Student: The target is a laccase domain-containing protein from a Cloacimonadota bacterium: MKTWLHLGEKTPDYRRVMSAQDDIRIGGKIIPKGRTVIAEQIAGAGIHVCSEADGGAGWGDHSQIAGVDALITSVPGQYLLVRTADCYPVLLQDAQNRAVAAIHSGREGTRLNIVGKTVRVLQDEYGILPAEITAHIGAGICARHYEVDEATWESFNTSLKEMGCAADAAPAGSRHLDLRLAIFRQLIAAGIPFYDIEQQFVCTLESAVHHSYRRDRTSNRQMNLIGLEYE

The starting nanobody is: QVQLQESGGGLVQPGGSLRLSCAASGSTSDIDEMGWYRQAPGKQREQVATITILGRTDYADSVKGRFTISRDNAKNTVYLQMNSLKPEDTAVYYCNANWAVMMDVFKESWGQGTQVTVSS

Folding the sequences together gives this model.
């Protein structure tokens, strides 16, 4: 088994692929829609461990995986898709290729520690130790551009402090959230070594090659994928 | 709730023009993006053109240079000017409106569709 992953940009666009007949094309690679699983992404902390029968969920008449923002699979030839435009995609890779995870970590998912919970599920379901995981943090909105209301700011930072993952290094009185730093600290707290956390350090709002809802009010989304492949 | 009403479809000869309109009513203040999709017989619905409340547009490659989407925010109406029509443009054209509940979580509403037929 080997792992394949892709942290998306504007092309391919989720909305266009969803409304097309063709399979997913990324570079020279073609990924069958029938081998891909899509989360509903309700801005929560729900996690689904996929089975063979979940292949194709979210395409055509098949429903997305309801109520979740994270997916895990151990099924060979199955791919997990999470979509983003400012929220953070986090992909988890196992050193022994036993399972993979795809996580949508936005404001509420980060407040609820979806990434830490997903690491826990990988350990509980597969015996995968956090030290055996490589995490990939994709592009998302940076702290400079993510101002929120005071109640949201207070709720988020209170939750992060309670879990020992404070990410409010902005000057006092700032109502900006740093989701990337919070996610990084949550992965560290979950036991992933810092040298196994890969980060793109790309702000979607500032990047011309990424979709950003805050910038454009668009429904277009990056496609972020991870899958297990036969060698 | 957002309700969408399309108009302007019809029969036209190749090389002709049509202008589609879509009026939105109901809870329209939250709408982030409107657009046109089309579905030919035996095919899945495909994106044709979209426009955000900020005026940013996106077009399918097959219609670039021939179709123009525009928006009248005061009337909550979008228009699709279709020029140089070809038989392969024959489809039911659907209006779509969408809005974010959260940054990556959105809802959408669909119109009932208007038939465009391009034949000699």
């Amino acid at each position: 088994m080997k792992t394949w992953l892709h942290l998306g940009e504007k092309t391919p666009d989720y909305r266009r692929v969803m409304s097309a007949q063709d399979d997913i094309r990324i570079g020279g690679k073609i990924i069958p829609k029938g081998r891909t699983v899509i989360a509903e992404q309700i801005a929560g902390a729900g996690i689904h461990v996929c089975s063979e029968a979940d292949g194709g969920a979210g395409w055509g008449d098949h429903s997305q995986i309801a109520g979740v923002d994270a997916l895990i699979t151990s099924v060979p030839g199955q791919y997990l898709l999470v979509r983003t435009a400012d929220c953070y995609p986090v992909l988890l890779q196992d050193a022994q290729n036993r399972a993979v995870a795809a996580i949508h970590s936005g404001r509420e998912g980060t407040r609820l520690n979806i990434v830490g919970k997903t690491v826990r599920v990988l350990q509980d379901e597969y015996g995968i130790l956090p030290a055996e995981i490589t995490a990939h943090i994709g592009a998302g909105i940076c702290a400079r551009h993510y101002e929120v209301d005071e109640a949201t700011w207070e709720s988020f930072n209170t939750s992060l402090k309670e879990m020992g993952c404070a990410a409010d290094a902005a000057p006092a009185g700032s109502r900006h959230l740093d989701l990337r730093l919070a996610i990084f600290r949550q992965l560290i707290a979950a036991g992933i070594p810092f040298y196994d956390i890969e980060q793109q350090f790309v702000c979607t709002l500032e990047s011309a090659v990424h979709h950003s809802y805050r910038r454009d009010r668009t429904s277009n989304r990056q496609m972020n994928l991870i899958g297990l492949e036969y060698e | 709730q957002v309700q969408l009403q399309e108009s302007g479809g019809g029969l036209v000869q190749p090389g002709g023009s049509l202008r589609l309109s879509c009026a939105a009513s109901g809870s329209t203040s939250d709408i982030d993006e409107m657009g046109w999709y089309r579905q030919a017989p035996g095919k899945q619905r495909e994106q044709v053109a979209t426009i955000t409340i900020l005026g940013r547009t996106d077009y399918a490659d097959s219609v670039k240079g021939r179709f123009t989407i525009s928006r009248d925010n005061a009337k909550n109406t979008v228009y699709l000017q279709m020029n140089s029509l070809k038989p392969e443009d024959t489809a039911v054209y659907y209006c779509n409106a969408n809005w974010a509940v959260m940054m990556d979580v959105f809802k959408e509403s669909w119109g009932q569709g208007t038939q465009v037929t391009v034949s000699s």

Tutor: Every structure and binding outcome here is computed, not measured.

Student: Numbering each chain sequentially, binder D30 in CDR1 has no stable target contact. Does D30V strengthen or weaken the predicted complex?

Tutor: Neither. Valine only grazes target R217, probably too lightly to matter. The starting design remains the incumbent, our best so far.

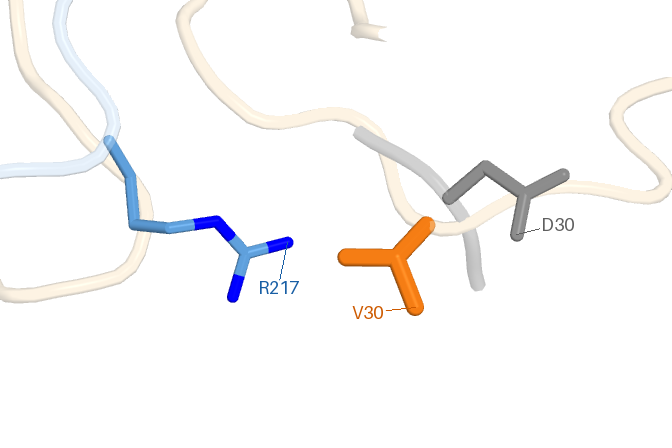
D30V near target R217, with the old side chain gray, the new one orange and target residues blue. In every panel, a dashed line is a polar contact in that particular model; a bond that most other predictions lack is treated as absent in the text.

Student: In CDR3, F106 brushes target R15, S219 and R221. Does F106L improve complementarity?

Tutor: No, predicted binding is about unchanged, so the incumbent stays. Leucine rests against S219, while binder D58 loses its hydrogen bond to target N220. The ring seems dispensable.

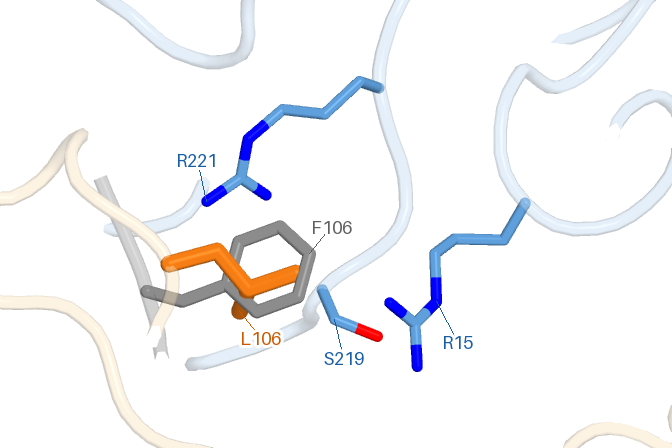
F106L with target R15, S219 and R221.

Student: T52 in CDR2 touches target T218 and hydrogen-bonds to the backbone of D216. Does T52Y make a stronger predicted partner?

Tutor: No, a weaker one. Tyrosine keeps T218 and bonds to target N220, but binder Q44 and Q47 lose target Q21 and S19. Its bulk may shift the nanobody.

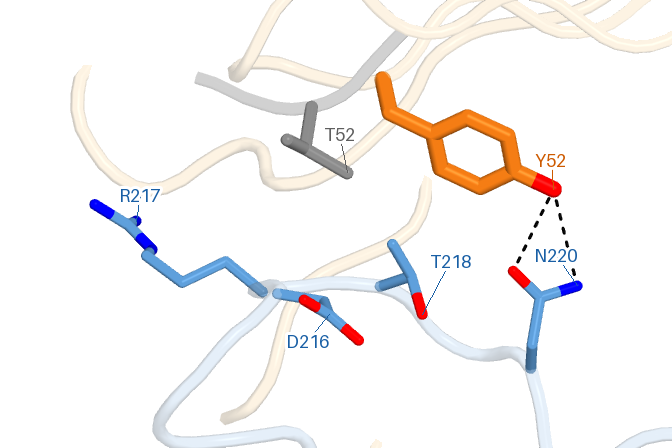
T52Y with target D216, R217, T218 and N220.

Student: V105 in CDR3 sits against target I42 and A43. How does the V105I variant compare?

Tutor: It is predicted to bind like the incumbent and is not kept. Isoleucine also reaches target Q41, so there appears to be room, but little to gain.

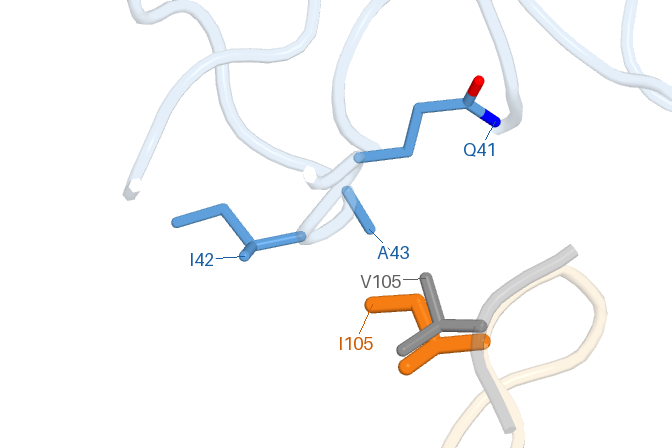
V105I with target Q41, I42 and A43.

Student: Back at the binder's lightly touching F106, is F106E predicted to bind more strongly?

Tutor: No, far more weakly, and the model cannot place it reliably. Despite nearby target arginines, this position may need a nonpolar side chain.

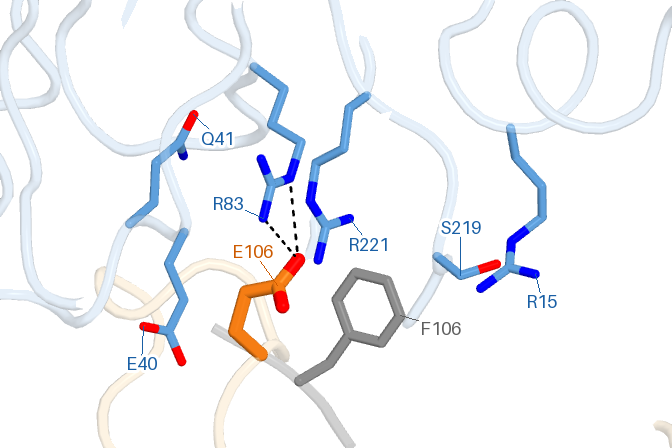
F106E with target R15, E40, Q41, R83, S219 and R221.

Student: D58 in CDR2 forms a salt bridge with target R16 and a hydrogen bond with N220. Where does D58V land?

Tutor: Far below the incumbent, with no trustworthy predicted arrangement. Valine can make neither interaction, and losing the charge pair is probably the main cost.

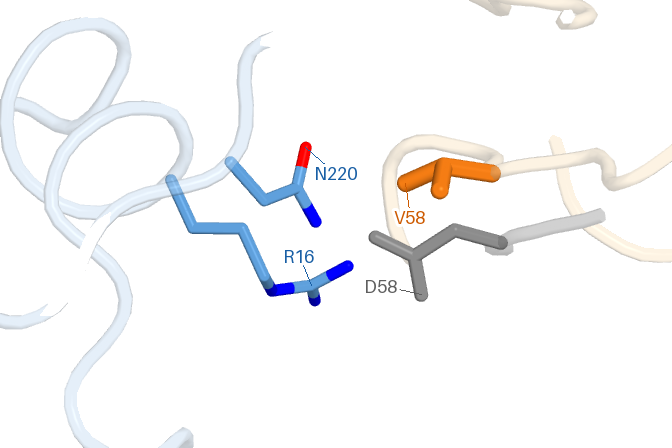
D58V with target R16 and N220.

Student: I53 in CDR2 leans on target R217. Does I53L strengthen or weaken the modelled complex?

Tutor: It weakens it. Leucine hardly reaches R217, suggesting that isoleucine's branching fits the arginine better.

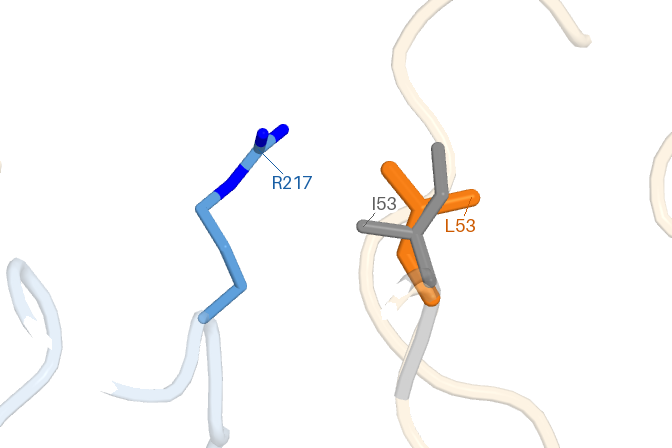
I53L with target R217.

Student: M103 in CDR3 contacts target D86 and Y146. Does M103R improve complementarity?

Tutor: No, predicted binding worsens. Arginine retains Y146 but brings positive charge near target R107 and R214, which likely repel it.

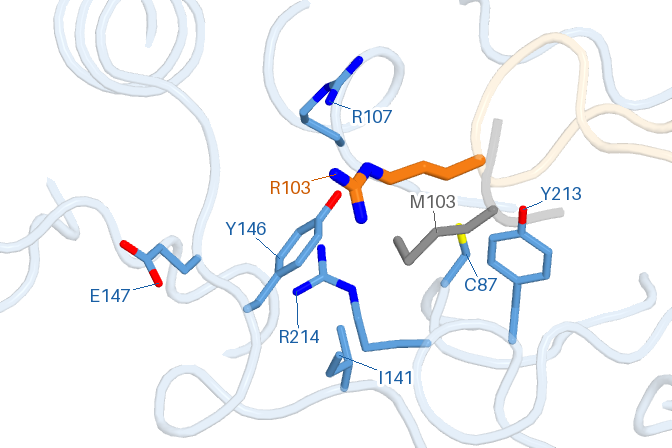
M103R with target residues including R107, Y146 and R214.

Student: Does M103E, replacing that same methionine, make a stronger predicted partner?

Tutor: Yes, and this variant becomes the incumbent. Glutamate lies against target C87, G106 and R107 and hydrogen-bonds to the target backbone at R107 and E108. Given arginine's result, negative charge seems to suit this site.

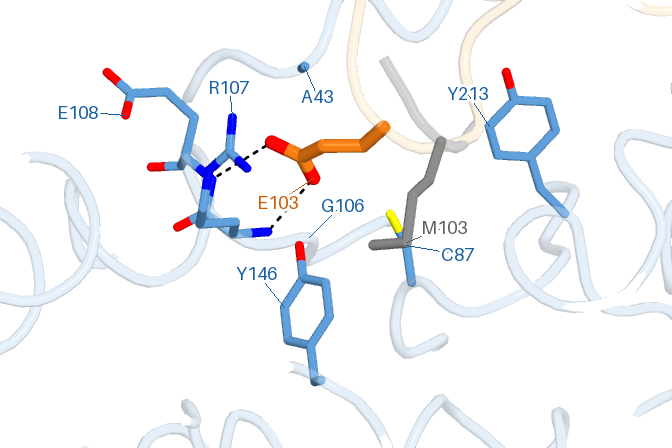
M103E with target residues including C87, G106, R107 and E108.

Student: E33 in CDR1 hydrogen-bonds to the side chain and backbone of target S219. How does E33Q compare with the new incumbent?

Tutor: It is expected to bind more weakly. Glutamine keeps only the backbone bond, perhaps because a neutral amide accepts hydrogen bonds less well than a carboxylate.

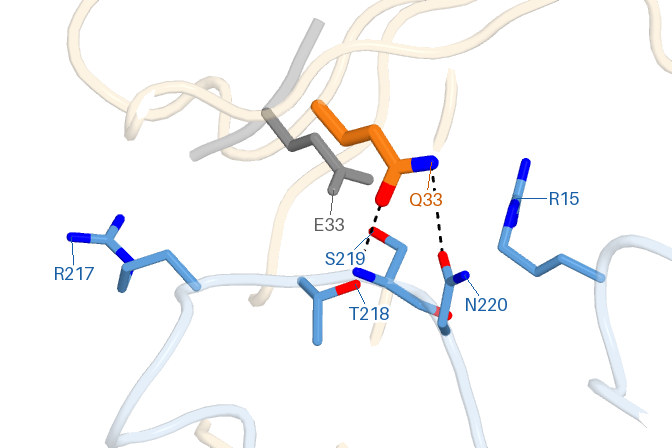
E33Q with target R15, R217, T218, S219 and N220.

Student: D32 in CDR1 nestles against target Y213 and R217, with a hydrogen bond to the tyrosine and a salt bridge to the arginine. Is D32E predicted to bind more strongly?

Tutor: No, far more weakly. The salt bridge and tyrosine contact survive, but the hydrogen bond and close fit against R217 go. Glutamate is probably too long.

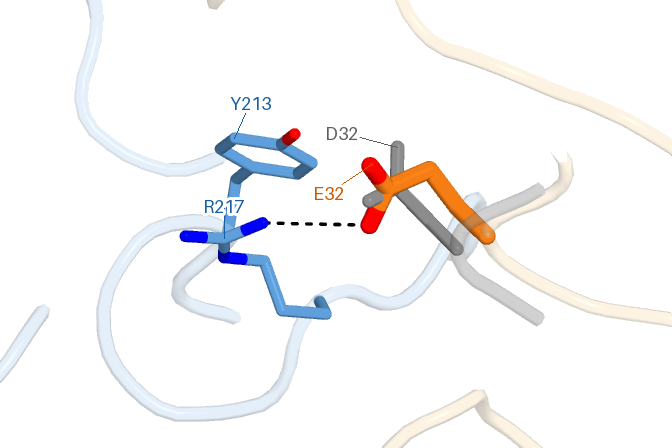
D32E with target Y213 and R217.

Student: Binder V105 now touches target Q41, I42 and A43. Where does V105P land?

Tutor: Far below the incumbent, with no dependable predicted placement. Proline restricts the backbone and removes its amide hydrogen, which may distort CDR3.

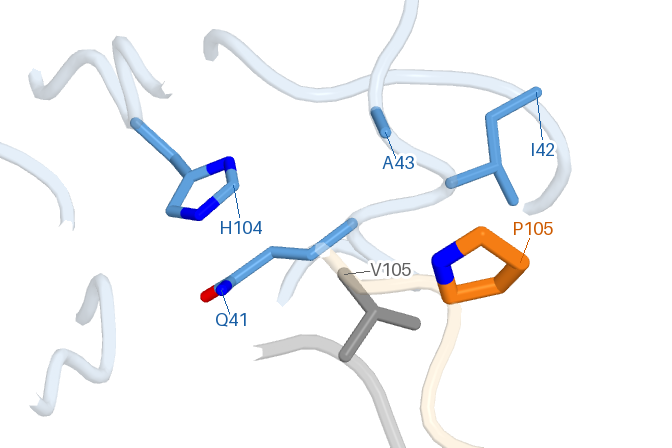
V105P with target Q41, I42, A43 and H104.

Student: With E103 in place, binder F106 rests on target R15 and S219. Does F106L strengthen or weaken this predicted complex?

Tutor: It strengthens it and joins M103E in the incumbent. Leucine keeps only S219, so the contacts don't explain the gain. The same change is neutral in the starting design, so its effect may depend on binder residue 103.

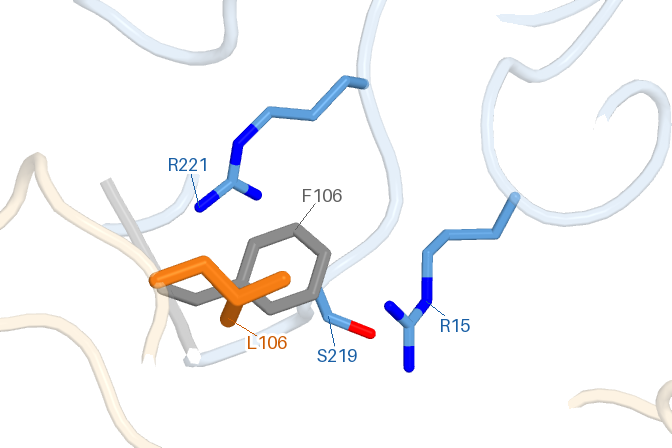
F106L with target R15, S219 and R221.

Student: R56 in CDR2 lies against target D216, forming a salt bridge, but is also near target K10 and R215. Does R56L improve complementarity?

Tutor: Yes, predicted binding improves, and the change is kept. Leucine still touches D216. Relief from the neighbouring positive charges plausibly outweighs the lost salt bridge.

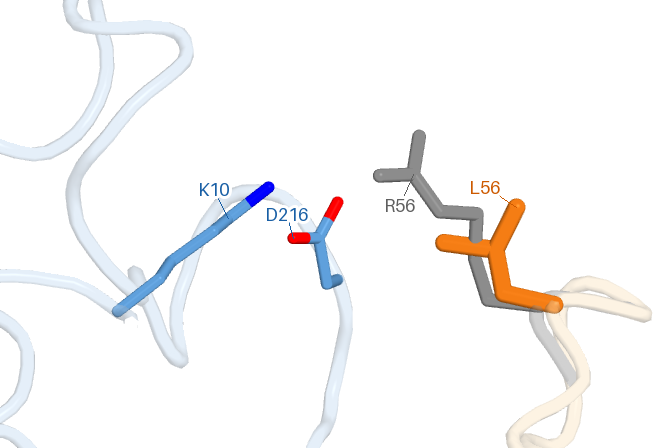
R56L with target K10 and D216.

Student: The binder's E108, in CDR3, forms a salt bridge with target R15. Does E108Y make a stronger predicted partner?

Tutor: No, a roughly equivalent one, so the incumbent stands. Tyrosine finds no lasting contact, and binder Y37 loses its hydrogen bond to R15. Binder E33 and Q47 engage that arginine instead, which may compensate.

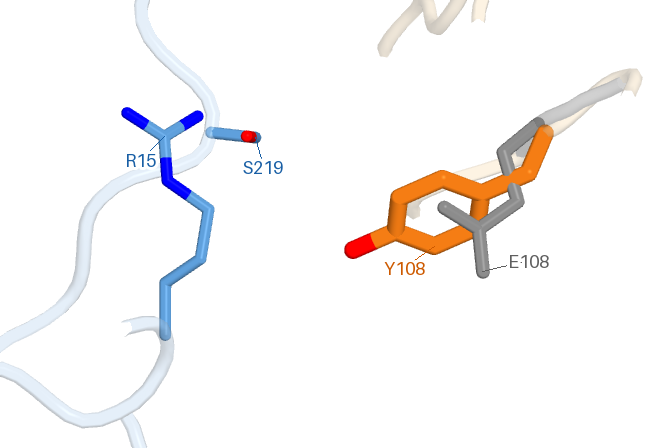
E108Y with target R15 and S219.

Student: Binder L56 touches target D216. How does the L56I variant compare?

Tutor: Its modelled binding is about the same, so leucine stays. Isoleucine also touches D216, and binder D58 regains its bond to target N220 without evident benefit. Either side chain presumably avoids arginine's repulsion.

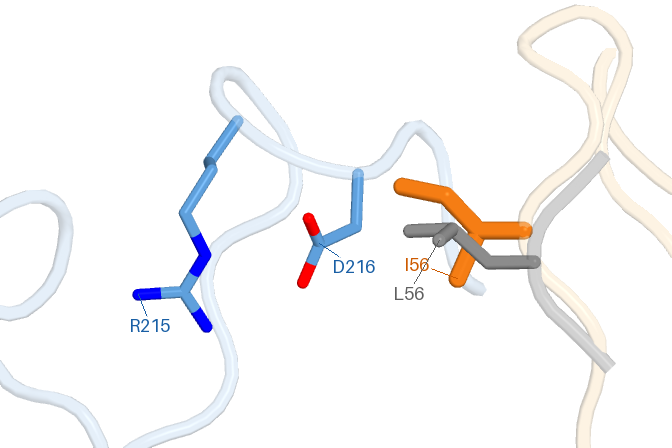
L56I with target R215 and D216.

Student: Which design is best overall?

Tutor: The one carrying R56L, M103E and F106L. It has a confidently modelled interface and is predicted to bind far better than the start: QVQLQESGGGLVQPGGSLRLSCAASGSTSDIDEMGWYRQAPGKQREQVATITILGLTDYADSVKGRFTISRDNAKNTVYLQMNSLKPEDTAVYYCNANWAVMEDVLKESWGQGTQVTVSS

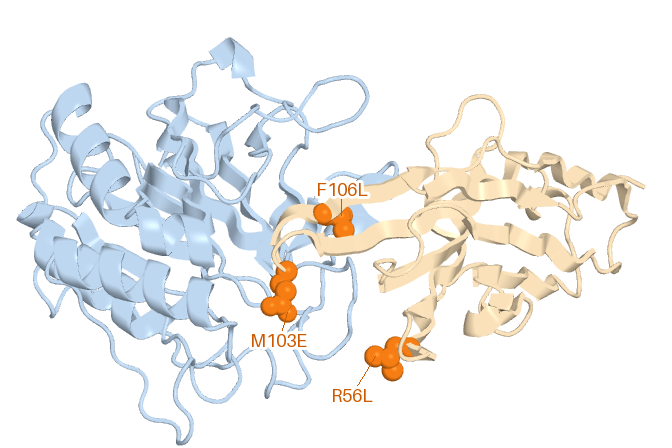
The final complex, with the target pale blue, the binder pale orange and the side chains changed by R56L, M103E and F106L as orange spheres.

Student: What does this target want from a binder?

Tutor: The predictions favor well-placed acids facing its arginine-rich surface. On the binder, that means aspartate at 32 for target Y213 and R217, glutamate at 33 for S219, aspartate at 58 for R16, and glutamate at 103. The exact partners of E103 are uncertain, since in the final model it touches target Y213 and pairs with R214. Binder D104 bonds to target H104, though no variant tests its importance.

Around these, they favor modestly sized binder side chains: threonine at 52 and isoleucine at 53 by target R217, leucine or isoleucine at 56 by D216, valine or isoleucine at 105 by I42 and A43, and, alongside binder E103, leucine at 106 by target S219.

In the binder, they disfavor arginine at 56 or 103, tyrosine at 52, proline at 105, glutamate at 106, and losing the acid at 33 or 58. Even D32E and I53L cost predicted binding, so shape appears to matter along with charge.